# Designing a minibinder against a TonB family protein

The target was a TonB family protein from Hymenobacter chitinivorans.

Target sequence: MLGVGLELPRCAGAQSEDPGRDPKVVGAAKNPAPPKQGEVFEELGYLFVEQMPVFQAGTSTLTHYLAAHVQYPAQAKKEKIQGTVLVRFMVGPEGKVKRAAVVKSRHPLLDAEALRVVSAMPAWKPGRHNGRPVSVSMTVPIEFKLK

Starting minibinder: SELEKYYEIFKEVVKDMFKEEEEEEEEEEELEEVLKDINKGKFQPFRFPGMIVFEYIRKKKNGKYRRIIVYIHILKL

The predicted pose of the binder on its target:
């Protein structure tokens, strides 16, 4: 779990992401100044949490878990219905996956399976901010592709 | 490209987030402005192993700031 506290990918040579190479932050003076202390944000999601939620299913990565648990609906396979379903879900402060919803629909059969597999995920390690577990919304693209 | 795919996902999630709030005329106008800015593609998302994070900040007409943060999993086998 300690490795999860690294907010950025390791950069050989100890160089953090250089803001000067990101025009939206440093090289682009057109971005509004960040709010000063005491100013109010209206948030559509959490600011960078100190710890992101961590998927926990034994040694499985999220990718491998979803690949193993997604069940291509038989009728959709027969009709060669393919596509990507975007599912948004929340990892609560207790780590439970909740409020799964289709963000971008592809087909009712694919949507239903995408919702099922996301809602069935085991509890995650919750995200944390200011030393407290917090709810974090996340989005996962579930791809249905015939071989 | 792969980056364009994630910009499209970011837009869809933003649209969905605005639908989840109480709908007001100001929010509909805000959504259009946000989507226009995203389409310009002038900012880089943060990249982590298996995840991409978009952060967007704008000042609203009411003087408050809108901060939009979207976490998108990268699923590759």
């Amino acid at each position: 779990m300690l490795g999860v506290g690294l907010e950025l990918p390791r950069c050989a040579g100890a160089q953090s992401e250089d803001p000067g190479r990101d025009p939206k932050v440093v090289g682009a003076a057109k971005n509004p100044a960040p709010p000063k202390q005491g100013e109010v944000f209206e948030e559509l999601g959490y600011l960078f949490v100190e710890q992101m939620p961590v998927f926990q299913a034994g040694t499985s990565t999220l990718t491998h878990y979803l690949a193993a648990h997604v069940q291509y609906p038989a009728q959709a396979k027969k009709e060669k219905i393919q596509g990507t379903v975007l599912v948004r879900f929340m990892v609560g402060p207790e780590g439970k996956v909740k409020r799964a919803a289709v963000v971008k629909s592809r087909h009712p059969l694919l949507d239903a399976e995408a919702l099922r597999v996301v809602s069935a995920m085991p509890a995650w390690k919750p995200g944390r901010h200011n030393g407290r577990p917090v709810s974090v919304s996340m989005t996962v693209p579930i791809e249905f592709k015939l071989k | 490209s792969e980056l364009e795919k994630y910009y499209e996902i970011f837009k869809e999630v933003v649209k969905d987030m605005f639908k989840e709030e109480e709908e007001e005329e100001e929010e509909e106008e805000e959504l259009e402005e946000v989507l226009k800015d995203i389409n310009k593609g002038k900012f880089q998302p943060f990249r982590f192993p298996g995840m991409i994070v978009f952060e967007y900040i704008r000042k609203k007409k009411n003087g408050k700031y809108r901060r939009i943060i979207v976490y998108i999993h990268i699923l590759k086998l």

All structures here were computer models, and the effects on binding were predicted from them rather than measured.

## Round 1: F18→Q

F18→Q, in the binder's helix, was predicted to weaken binding. The phenylalanine had rested against target L44, whereas the glutamine variant could not be placed reliably on the target. A polar amide was probably a poor partner for the leucine's hydrocarbon side chain. The starting design remained the running best.

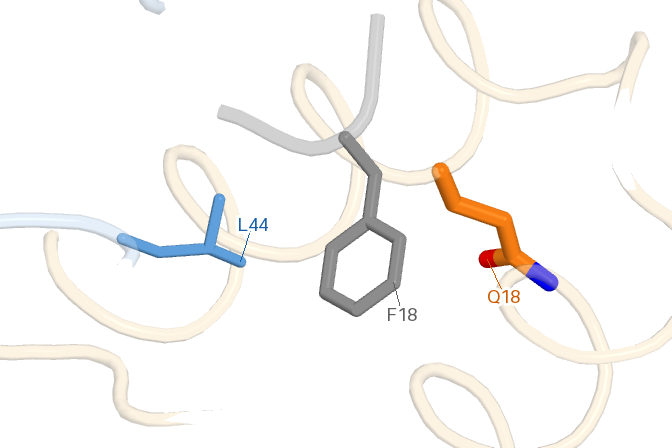
F18→Q near target L44, with the variant overlaid on the earlier pose, the old side chain in gray, the new one in orange and target residues in blue. Each close-up shows one of several predicted models, with close polar atoms joined by dashes; the text goes by what most predictions agree on, which may be fewer bonds.

## Round 2: Y71→Q

In the binder's third strand, Y71→Q was computed to be unfavorable and was dropped. The tyrosine had lain against target M52 and V136 while its backbone hydrogen-bonded to that of target T139. With glutamine, no dependable complex emerged. Glutamine can form the same backbone bonds, so the likelier loss was the ring's broad nonpolar surface.

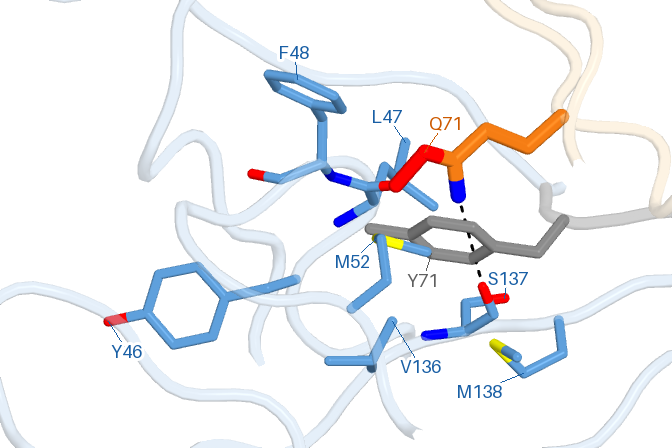
Y71→Q among target Y46, L47, F48, M52, V136 and M138.

## Round 3: L75→D

The substitution L75→D, in the binder's C-terminal loop, was predicted to diminish binding. Leucine had nestled among target L62, T63, L66 and V140, and the aspartate variant had no well-defined binding position. Burying a carboxylate in this mostly hydrophobic patch would plausibly strip it of water without supplying an opposite charge. The running best was unchanged.

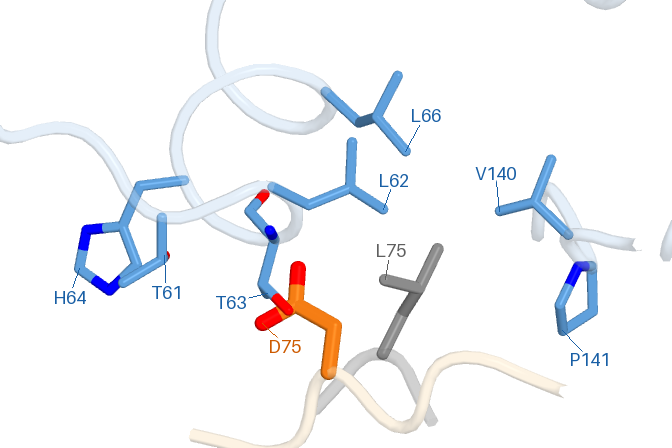
L75→D near target L62, T63, L66 and V140, with the variant overlaid on the earlier pose.

## Round 4: F48→K

F48→K, in the binder's first strand, was predicted to boost binding greatly. Both side chains touched target M52, so the local contact did not explain the gain. The binder shifted as a whole, however: its E12 and R67 formed salt bridges with target K104 and E43, respectively, and its M17 reached target Y46. Replacing the ring may have allowed a better overall fit. This variant became the running best.

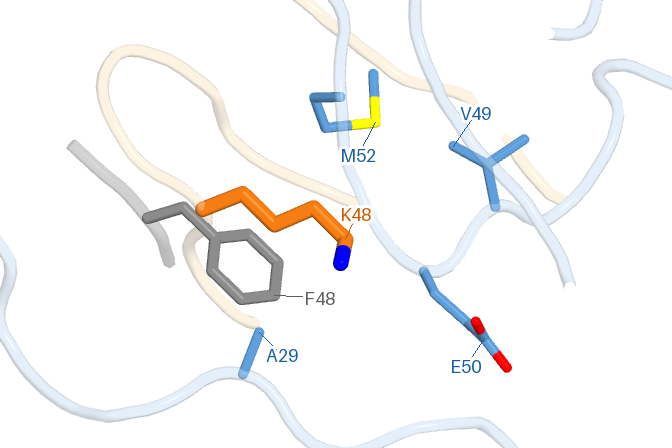
F48→K near target V49, E50 and M52, with the old binder overlaid on the new pose.

## Round 5: R47→E

Reversing a charge in the same strand with R47→E left predicted binding about the same. Arginine had only grazed target A29, and glutamate only grazed target L6. With so little contact, the charge here apparently mattered little, and the running best kept R47.

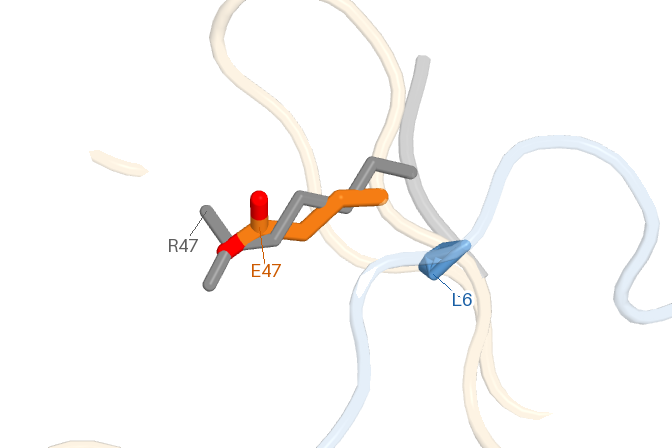
R47→E near target L6, with the old binder overlaid on the new pose.

## Round 6: R66→E

R66→E, in the binder's third strand, was computed to be highly unfavorable. The arginine had lain against target E42, and the glutamate variant yielded no trustworthy arrangement. Target E42 and E43 make this stretch acidic, so exchanging a positive charge for a negative one may have introduced repulsion. R66 was retained.

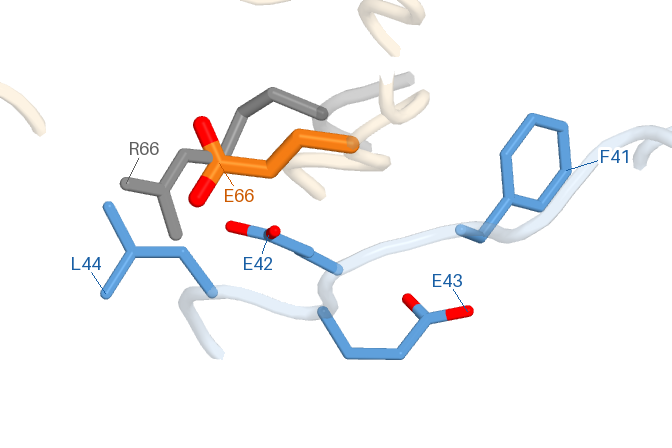
R66→E near target F41, E42, E43 and L44, with the variant overlaid on the earlier pose.

## Round 7: L75→V

Shortening the binder's loop residue with L75→V was predicted to strengthen binding. Valine kept the contacts with target T63 and L66 but, in this model, lost leucine's contacts with target L62 and V140. Elsewhere, binder N62 gained a hydrogen bond to target E42, binder V70 met target Y46, and binder L77 met target A67.

Unlike aspartate, valine preserved the position's nonpolar character, and its smaller size may have let other residues settle closer. The substitution joined F48→K in the running best.

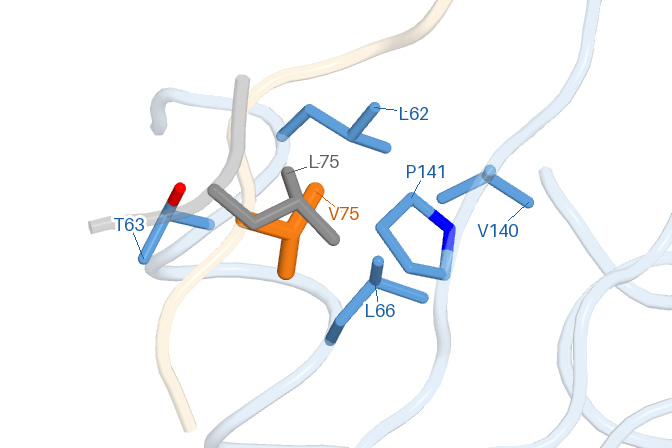
L75→V beside target L62, T63, L66 and V140.

## Round 8: H73→L

H73→L, in the binder's third strand, was computed to be favorable. Leucine occupied the same pocket as histidine, lined by target L62, F89, W124, M138 and V140, and kept the backbone pairing with target T139. Binder K76 also gained a backbone hydrogen bond to target T63. This aromatic and aliphatic lining probably suited a pure hydrocarbon better than histidine's polar ring. L73 was carried forward.

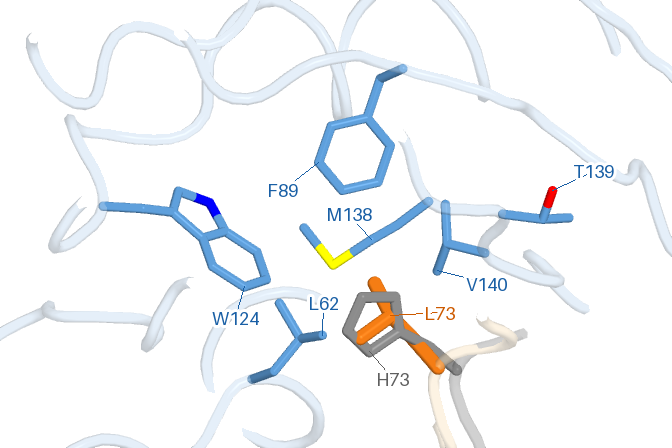
H73→L among target L62, F89, W124, M138, T139 and V140.

## Round 9: L73→E

At the same position, L73→E was predicted to weaken binding sharply. Leucine had filled the pocket around target F89 and W124, but the glutamate variant found no convincing way to dock. The order of preference, leucine over histidine over glutamate, suggested that the pocket tolerated some polarity but not a buried negative charge. The running best kept L73.

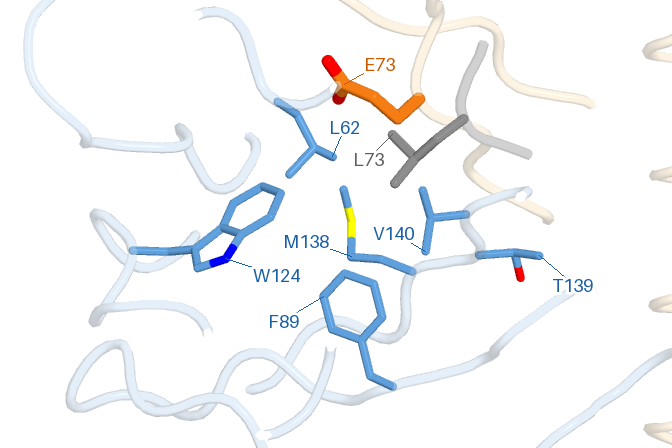
L73→E among target L62, F89, W124, M138, T139 and V140.

## Round 10: Y65→W

Enlarging a ring in the binder's third strand with Y65→W made little difference to predicted binding. Tryptophan retained tyrosine's contact with target F41 and backbone bonding to target E42, and also spread across target P32, A33, P34 and P35. Meanwhile the binder shifted, its F43 leaving target G27 and its F46 leaving target K30 and N31. The gains and losses may have canceled, and the substitution was not kept.

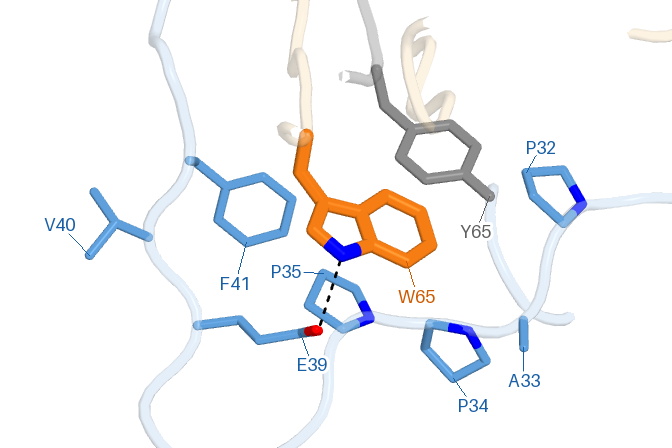
Y65→W beside target P32, A33, P34, P35 and F41.

## Round 11: K48→A

K48→A, in the binder's first strand, was computed to be roughly neutral. Lysine had rested on target M52, while alanine merely brushed target K30. Binder F43 and F46 also lost touch with target G27 and P32, respectively. Neither lysine's charge nor its reach to the methionine seemed essential, although K48 stayed in the running best.

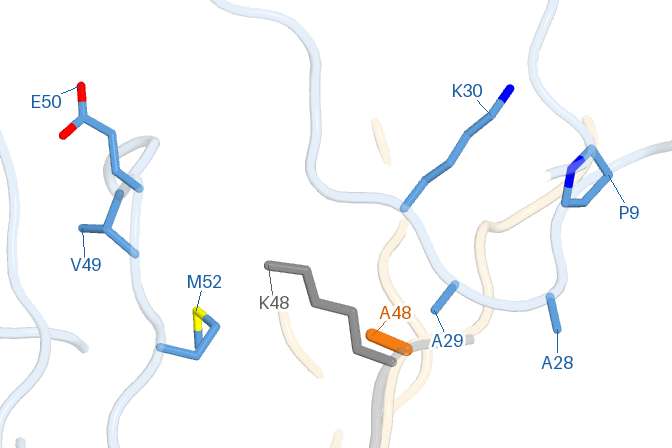
K48→A near target K30, V49, E50 and M52.

## Round 12: E12→D

Predicted binding hardly moved with E12→D in the binder's helix. Like glutamate, aspartate lay against target L86 and K104 and formed a salt bridge with the lysine, though binder F46 lost contact with target P32. The shorter acid apparently did the same job, perhaps because lysine is flexible enough to meet either. E12 was retained.

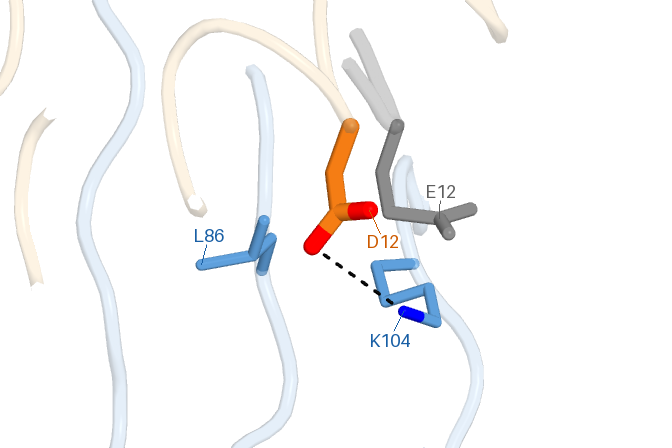
E12→D beside target L86 and K104.

## Round 13: F43→Y

Adding a hydroxyl in a binder loop with F43→Y had no clear effect on predicted binding. Phenylalanine had touched target G27, whereas tyrosine had no consistent partner, and binder V70 lost its contact with target Y46. These contacts probably contributed little. The running best did not change.

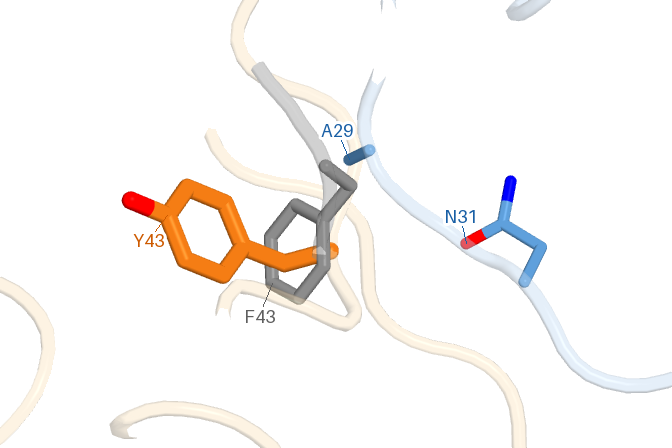
F43→Y near target A29 and N31, with the old binder overlaid on the new pose.

## Round 14: K48→L

K48→L, in the binder's first strand, was also computed to be about neutral and was set aside. Leucine only skimmed target M52, on which lysine had rested, and binder F43 lost contact with target G27. Since lysine, alanine and leucine fared alike, the large gain in round 4 may have come more from removing phenylalanine than from adding a positive charge.

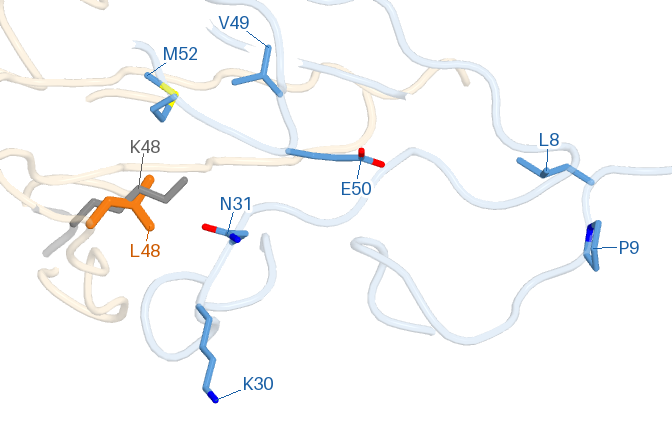
K48→L near target K30, V49, E50 and M52.

## Round 15: P45→M

The substitution P45→M, in the binder's first strand, was predicted to boost binding. Proline had made no lasting contact with the target, while methionine reached target C11. The binder also repositioned: its M17 left target L44 and G45, and its F18 left target L44. In exchange, binder M17 and E21 met target F41, and binder E20 met target L44.

Methionine offers a flexible nonpolar side chain and restores the backbone NH that proline lacks. Either feature could have helped, as could the new arrangement of the helix. This variant became the running best.

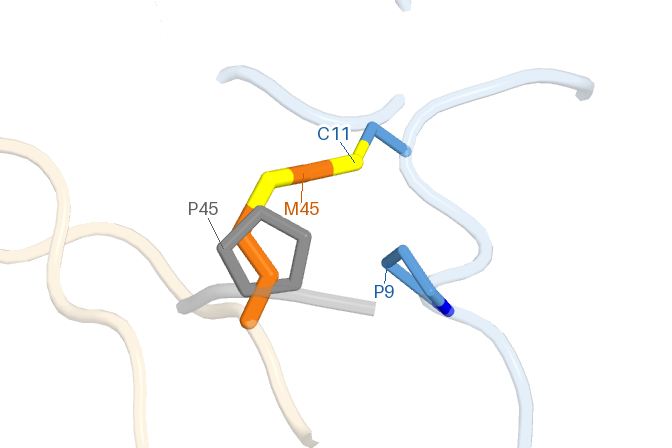
P45→M near target P9 and C11, with the old binder overlaid on the new pose.

## Round 16: Y65→W

Tried again in the binder's third strand, now alongside M45, Y65→W left predicted binding essentially unchanged. Tyrosine had touched target P35, and tryptophan extended this to target A33 and P34 as the binder shifted. Covering more of this proline-rich stretch again appeared to add little, and Y65 stayed.

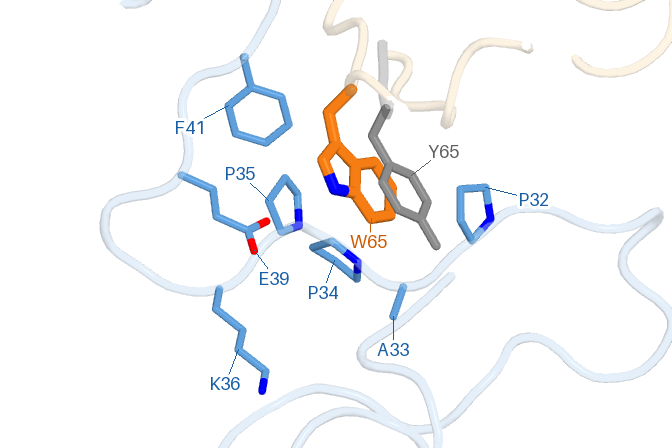
Y65→W beside target A33, P34 and P35.

## The final design and what the target favors

The best design overall came from round 15 and carried P45→M, F48→K, H73→L and L75→V. It was predicted to bind far better than the starting design, with a confidently modeled interface.

Final minibinder: SELEKYYEIFKEVVKDMFKEEEEEEEEEEELEEVLKDINKGKFQMFRKPGMIVFEYIRKKKNGKYRRIIVYILIVKL

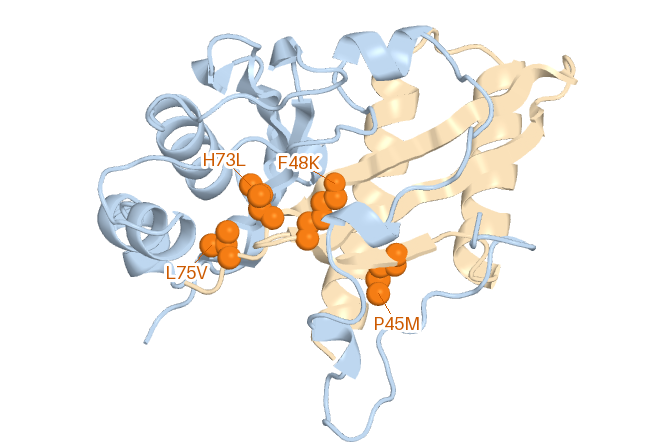
The final complex, with the target in pale blue, the binder in pale orange and side chains that differ from the start as orange spheres.

The predictions favored a binder strand paired with the target's backbone at T139 and presenting hydrophobic side chains. Binder position 73 did best with leucine in the pocket of target L62, F89, W124, M138 and V140. Position 71 preferred tyrosine to glutamine, its ring finally covering target M52, V136 and M138 while the residue hydrogen-bonded to the backbone of target L47 and V49. Position 75 favored a compact nonpolar residue, valine, which in the final model touched target L62, T63, L66 and V140.

Around this core, the models favored phenylalanine over glutamine at binder position 18, which ended against target F41, and methionine over proline at binder position 45, beside target C11. Acidic residues on the binder's helix complemented the target's basic ones: either acid at position 12 paired with target K104, and D16 and E20, though never varied, paired with target R88.

The predictions argued against negative charge at binder positions 66, 73 and 75, and against phenylalanine at position 48, where lysine, alanine and leucine all served. Substitutions at binder positions 43, 47 and 65 brought no computed benefit, even when they added contact surface.